Engineer: The target is the tRNA-binding domain of the phenylalanine--tRNA ligase beta subunit from Xanthomonas axonopodis pv. citri.

Target: GESLGQVVVARIVEAVRHPEADRLQVCSVDAGQGELMQIVCGAPNARAGLVAPLALVGAKIGELTITAAKLRGVASNGMLCSAKELGLDSDASGLFELPDDAPVGQALA

Starting minibinder: SIYEVYVGDTETVPVELEDGDSASDYKIDVSWSDLDLFFASADVDGDNVIVTGERASKKVTFNVKVTKKKTGKYYKFTFYVEVKNPPQ

Backbone model:
Amino acid sequence: GESLGQVVVARIVEAVRHPEADRLQVCSVDAGQGELMQIVCGAPNARAGLVAPLALVGAKIGELTITAAKLRGVASNGMLCSAKELGLDSDASGLFELPDDAPVGQALA
Amino acid sequence: SIYEVYVGDTETVPVELEDGDSASDYKIDVSWSDLDLFFASADVDGDNVIVTGERASKKVTFNVKVTKKKTGKYYKFTFYVEVKNPPQ
Repeated sequence: GESLGQVVVARIVEAVRHPEADRLQVCSVDAGQGELMQIVCGAPNARAGLVAPLALVGAKIGELTITAAKLRGVASNGMLCSAKELGLDSDASGLFELPDDAPVGQALA
Repeated sequence: SIYEVYVGDTETVPVELEDGDSASDYKIDVSWSDLDLFFASADVDGDNVIVTGERASKKVTFNVKVTKKKTGKYYKFTFYVEVKNPPQ
């Protein structure tokens, strides 16, 4: 399988409704990078407290390299991942939930 | 079904309901991968899914689940969107 070295354990600290898109949330995410990261997310299970994999800018997920972007007008600086993005499953209906005690900031192995 | 939308524009995808029902009788859930969110996103307005194009892509996949609130019965369908750069 391909390396997931730029995918790290992250915790959603806050998730609020996107101002322009009812199905999206603007998440503040702790990924051990020194300050919180803003990530726009469409997954229905995104919520404060959830520990999930975060692909950092520069990570290759399939053929896409993750970049900083504006999504519906709001900056997003990475991508929270489903099982599909991790290569574990075909399911992309929600974020892959990691244990609450997973070590934030560590690369997924 | 394949729909088309220009970057910066929207496209309306209708959801078929039973005759005599209104959109408020149903829960309409739309999902797509966060990878695809880079290219397009969706909202629900009444019995329509409203797709917004962000970046050109040959194929973005949206999954829809339509649940009748009173009975809990549901059906699912998938549609695809090509996001195109606008003409000059």

Analyst: Every structure and effect on binding here is predicted rather than measured.

Engineer: Does the binder mutation E54Y impair binding?

Analyst: No, predicted binding is left about intact, and the parent sequence stays. E54, in a binder loop, hydrogen-bonds to the backbone of target R72. The tyrosine cannot be placed reliably, so what replaces that bond is unclear.

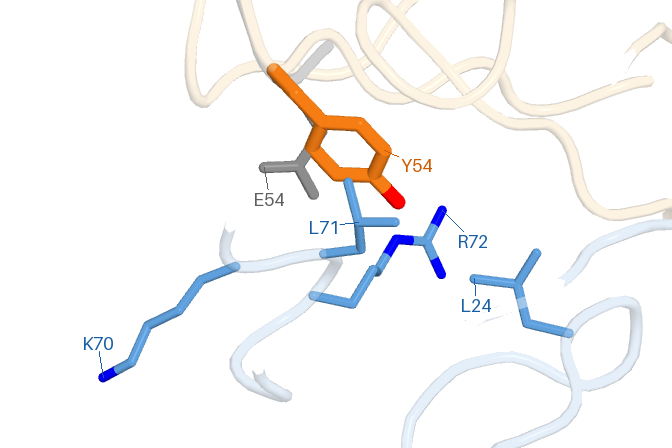
E54Y near target K70, L71 and R72, with the old side chain gray, the new one orange and target residues blue. In every panel, a dashed line is a polar contact in that particular model; the text goes by what most predictions agree on, which may be fewer bonds.

Engineer: If D34Y were made, would binding suffer?

Analyst: Yes, it is predicted to suffer. This loop aspartate lies against target C41 and M79 and hydrogen-bonds to the G42 backbone. Tyrosine's position is uncertain, but its ring may be too bulky there.

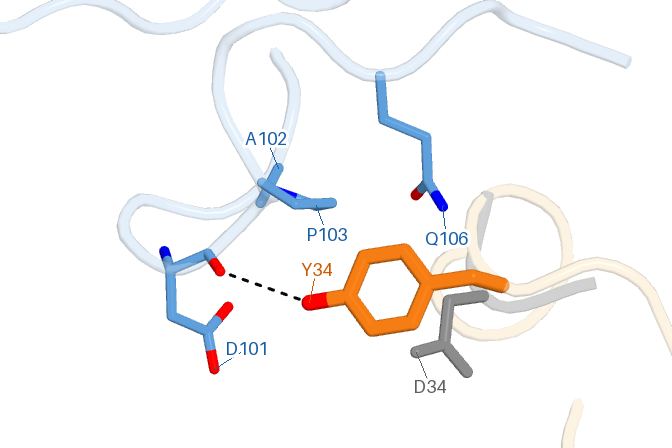
D34Y with target D101, A102, P103 and Q106, the old binder overlaid on the new pose.

Engineer: How does V30Q/T52E/E54Y affect the thermodynamic favourability of binding?

Analyst: It is computed to go down. On the binder's strands, V30 grazes target R23 and T52 rests against target R72. Glutamate might complement that arginine, but the new residues have no dependable placement, and none can be blamed individually.

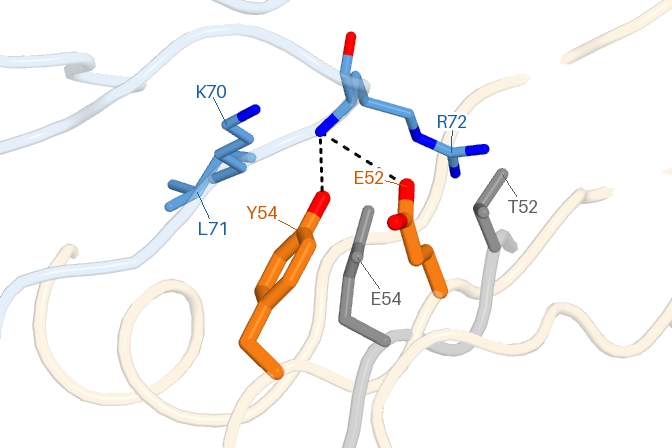
E54Y and T52E with target K70, L71 and R72.

Engineer: True or false: relative to the parent sequence, L37I/R55W would favor binding.

Analyst: False; it is expected to disfavor binding. L37, in the binder's first helix, nestles among target L24, V40, C41 and L71, while loop residue R55 skims target A69, K70 and L71. Isoleucine branches nearer the backbone and may fit that nonpolar patch poorly, though the pose is unresolved and tryptophan could be responsible.

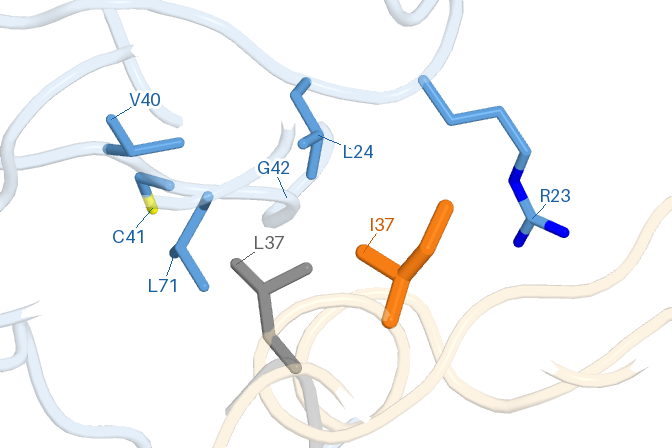
L37I with target L24, V40, C41 and L71.

Engineer: In what direction, if any, would F38Y move binding?

Analyst: Upward, by prediction, so this becomes the parent sequence. In the first helix, F38 contacts target A69. Tyrosine keeps that contact, adds target L64, I66 and M79, and hydrogen-bonds to the T67 backbone. Its hydroxyl plausibly anchors the ring against this nonpolar surface. Binder S41 also gains packing against target R72.

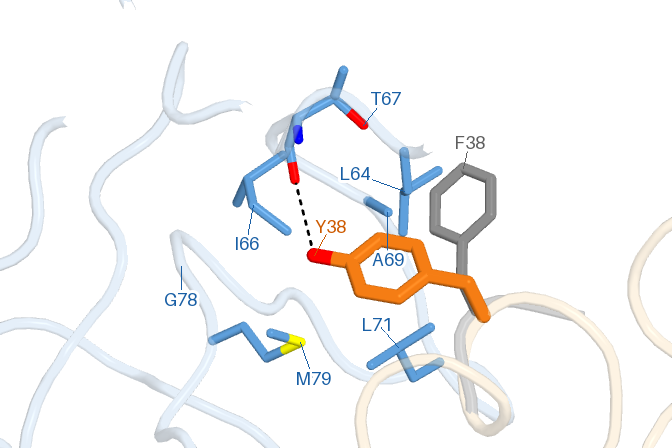
F38Y with target L64, I66, T67, A69 and M79.

Engineer: Does E54Y impair binding with Y38 in place?

Analyst: Yes, predicted binding is severely impaired. E54 leans on target R72 here, and its replacement has no settled position. The same mutation is neutral in the first step, and the contacts don't explain the difference.

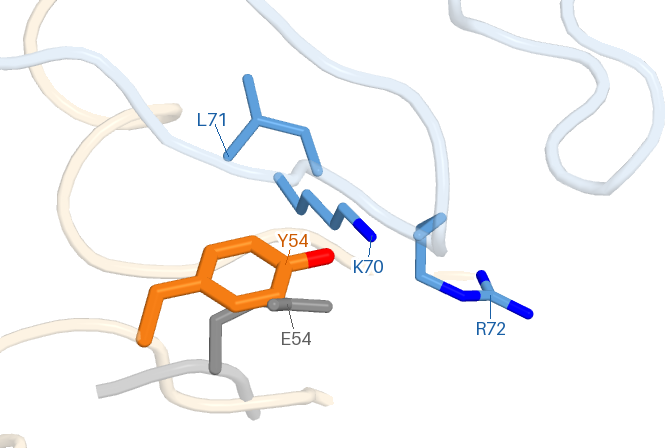
E54Y with target K70, L71 and R72.

Engineer: Would binding suffer with V30D/Y38M?

Analyst: Yes, modelled binding suffers greatly. Binder V30 sits against target R23, and Y38 bonds to the target T67 backbone, which methionine's side chain cannot do. Losing either interaction might matter, but the new arrangement is too uncertain to tell.

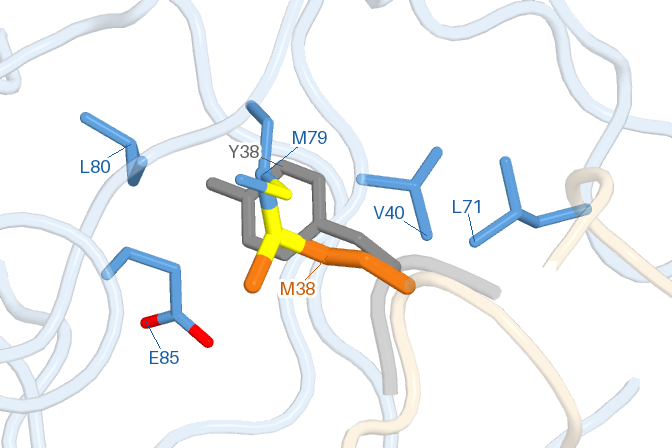
Y38M with target V40, L71, M79 and E85, the old binder overlaid on the new pose.

Engineer: What happens to the favourability of binding with D34E/L37Y?

Analyst: It drops sharply in the prediction, leaving no trustworthy pose. Binder D34 and L37 both touch target C41, and both are enlarged. Crowding there is plausible, as is a poor match between tyrosine's hydroxyl and the leucine's greasy site.

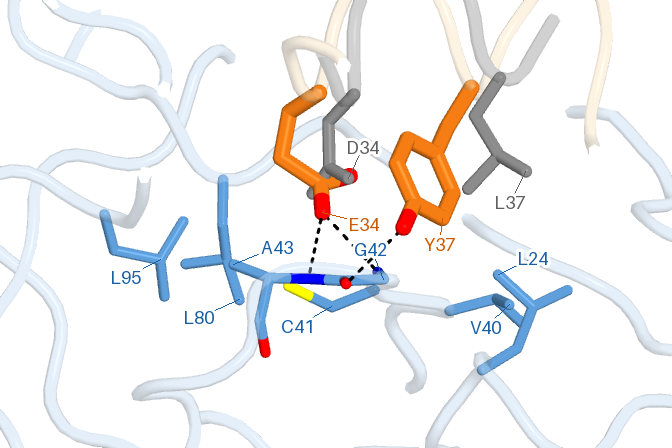
D34E/L37Y with target L24, V40, C41 and G42.

Engineer: True or false: D34Q/D47N/E54Y would favor binding.

Analyst: False; predicted binding is essentially unaffected, so the parent sequence stays. Q34 keeps target M79, trades C41 and G42 for E85 and L95, and bonds to E85 through its own backbone. Y54 lies against target L71 and R72, while binder loop position 47 has no lasting contact either way.

Elsewhere, gains such as a bond from binder Y38 to the target G78 backbone may offset losses, including the bond from binder S41 to target R72.

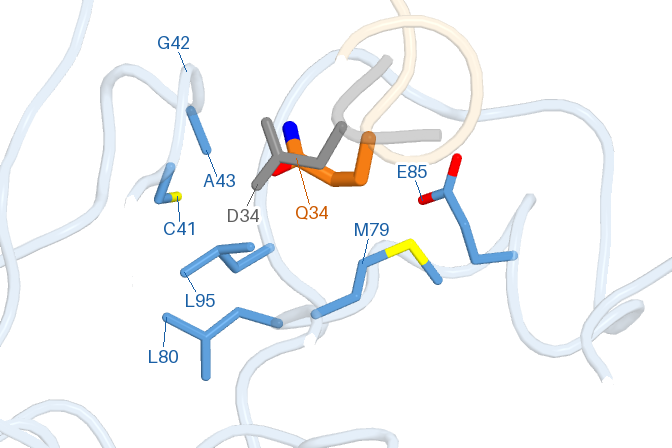
D34Q with target C41, G42, M79, E85 and L95.

Engineer: Which way, if any, would D34Q/Y38M move binding?

Analyst: Upward, as modelled, making this the parent sequence. Q34 again reaches target M79, E85 and L95, and removing a negative charge may ease the approach to acidic E85. M38 gives up tyrosine's hydrogen bond and only brushes target T65, I66, T67 and L71.

Binder F39 picks up target L64, while binder L37 and S41 lose target V40 and R72, respectively. Neither mutation appears alone, so the credit belongs to the pair.

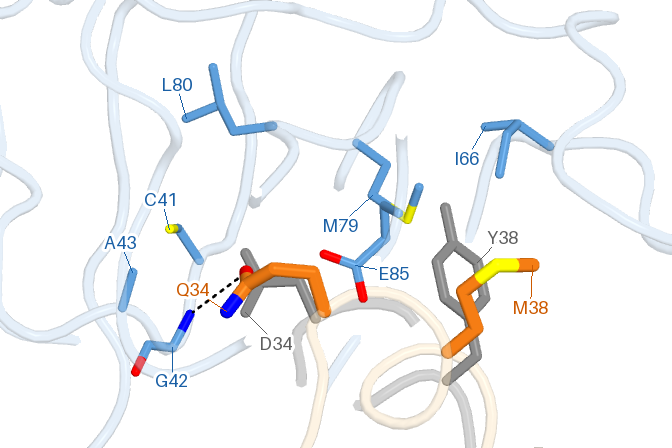
D34Q/Y38M with target G42, I66, M79 and E85.

Engineer: Does V30Y/S33Q impair binding?

Analyst: Yes, the predicted loss is large. V30 contacts target R23, and loop residue S33 lightly touches target E85 and A92. Both replacements are bigger and might crowd the interface, but neither can be located with confidence.

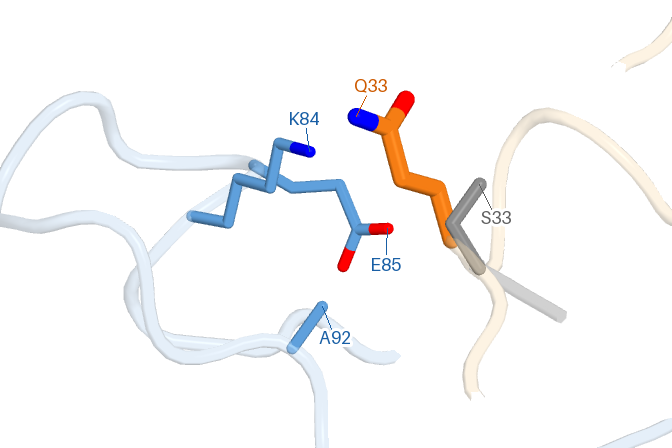
S33Q with target K84, E85 and A92.

Engineer: If Q34Y/L35M/E54D were made, would binding suffer?

Analyst: Yes, it is expected to suffer badly. Q34 and its helical neighbour L35 both contact target M79 and bond through their backbones to target E85. Reshaping them could disturb that arrangement, and the shorter D54 might miss the target R72 backbone. With no reliable pose, the cause stays open.

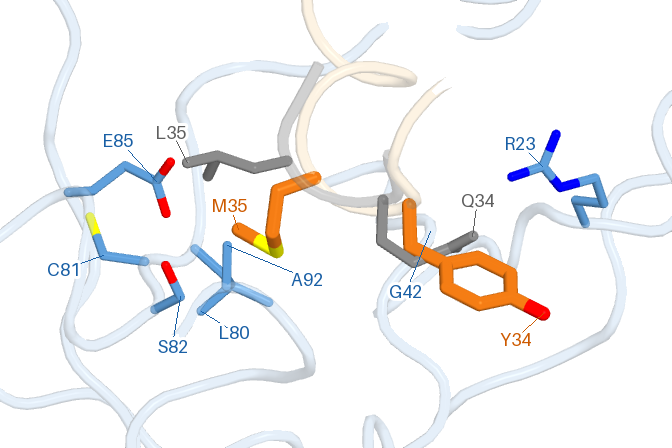
L35M and Q34Y with target G42, L80, S82 and E85, the old binder overlaid on the new pose.

Engineer: How is the favourability of binding affected by Q34N/M38Y?

Analyst: It is predicted to go down. The shorter N34 exchanges target E85 and L95 for C41 and bonds to the G42 and L80 backbones. Y38 regains its earlier contacts, but binder L35 loses packing against target E85, and binder E54 loses its bond to target R72. Engaging E85 may be worth more than the recovered contacts.

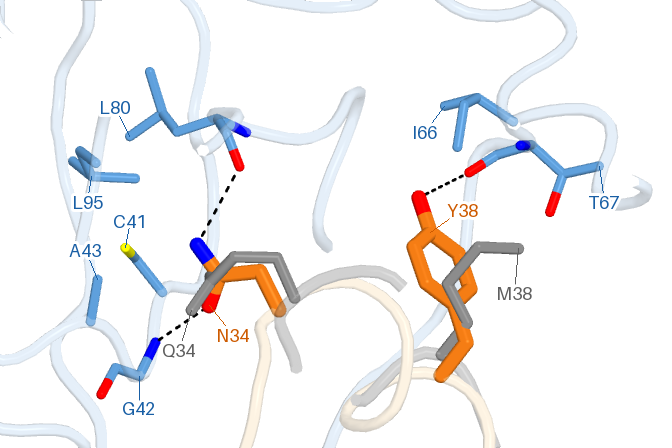
Q34N/M38Y with target C41, G42, I66, T67 and L80.

Engineer: True or false: M38S would favor binding.

Analyst: False; it is computed to disfavor binding strongly. Methionine's faint contacts don't explain so large a drop, and serine's placement is unclear. Since phenylalanine and tyrosine also fit here, the position probably needs a sizeable, mostly nonpolar side chain.

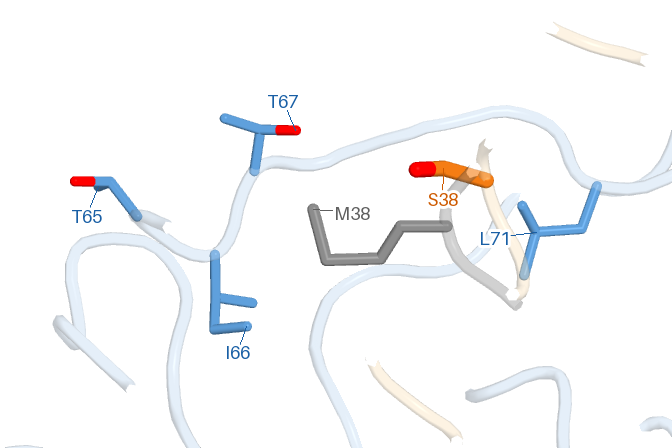
M38S with target T65, I66, T67 and L71.

Engineer: In what direction, if any, would Q34W move binding?

Analyst: Steeply downward, by prediction. Glutamine fits against target M79, E85 and L95, whereas tryptophan finds no convincing position. Together with D34Y, this suggests the site has little room for aromatic rings.

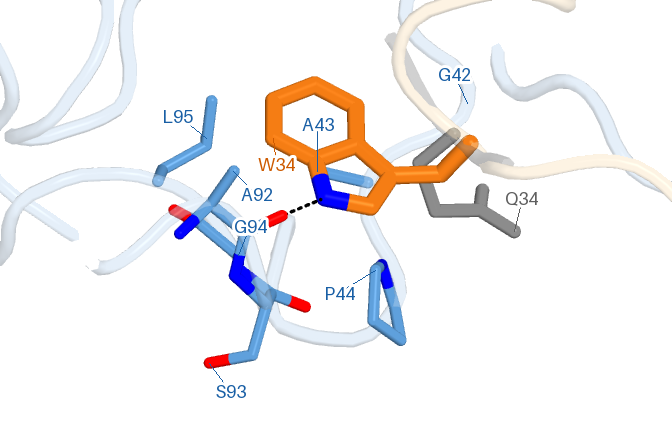
Q34W with target G42, A43, A92 and L95, the old binder overlaid on the new pose.

Engineer: Does W32N/L35A/N48D impair binding?

Analyst: No, it slightly improves predicted binding and is carried forward. Loop residue W32 rests on target L24, whereas N32 merely grazes target A92. A35 loses target L64 and M79 but keeps its packing and backbone bond with E85. Binder position 48, on a strand, has no persistent contact before or after. The contacts don't explain this small gain, and no single mutation can claim it.

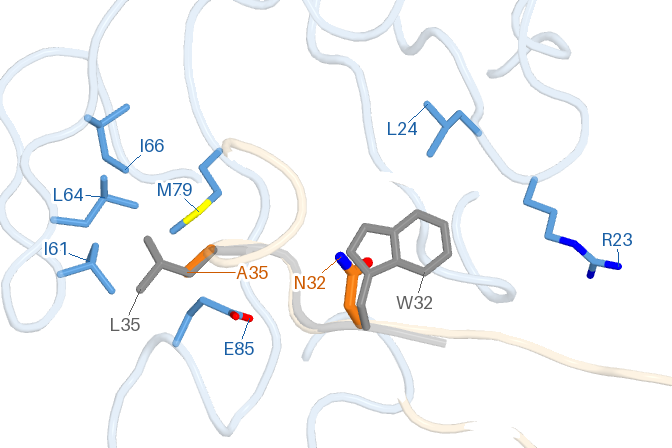
L35A and W32N with target L24, L64, M79 and E85.

Engineer: Which design is best overall?

Analyst: The one carrying W32N/D34Q/L35A/F38M/N48D, predicted to bind far better than the start, with moderate confidence in its interface.

Its sequence: SIYEVYVGDTETVPVELEDGDSASDYKIDVSNSQADLMFASADVDGDDVIVTGERASKKVTFNVKVTKKKTGKYYKFTFYVEVKNPPQ

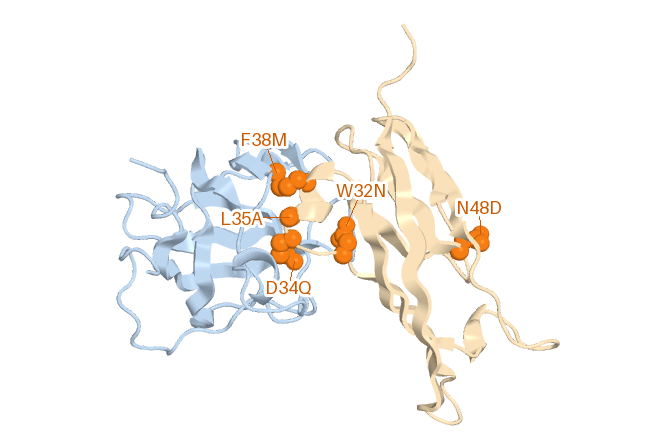
The whole final complex, target pale blue and binder pale orange, with side chains that differ from the start as orange spheres.

Engineer: What does this target want from a binder?

Analyst: The predictions favor neutral, polar glutamine at binder position 34, paired with methionine at 38. Q34 reaches target M79, E85 and L95 and, in the final design, bonds to the G42 backbone. The backbones of binder 34 and 35 engage target E85, and alanine suffices at 35 in this combination.

Nonpolar helix residues cover the target's nonpolar surface: L37 meets target L24, C41 and L71, M38 meets target L71, and F39 meets target L64. Alongside binder D34, tyrosine at 38 is favored over phenylalanine. Binder D43 supplies a salt bridge to target R72, supported by binder T52 and E54, while binder V44 and the I28 backbone hold target R23.

The predictions argue against aromatics at 34 and serine at 38, and show no gain from tyrosine at 54. Replacing V30 or L37 also fares poorly, though only combined mutations support that caution.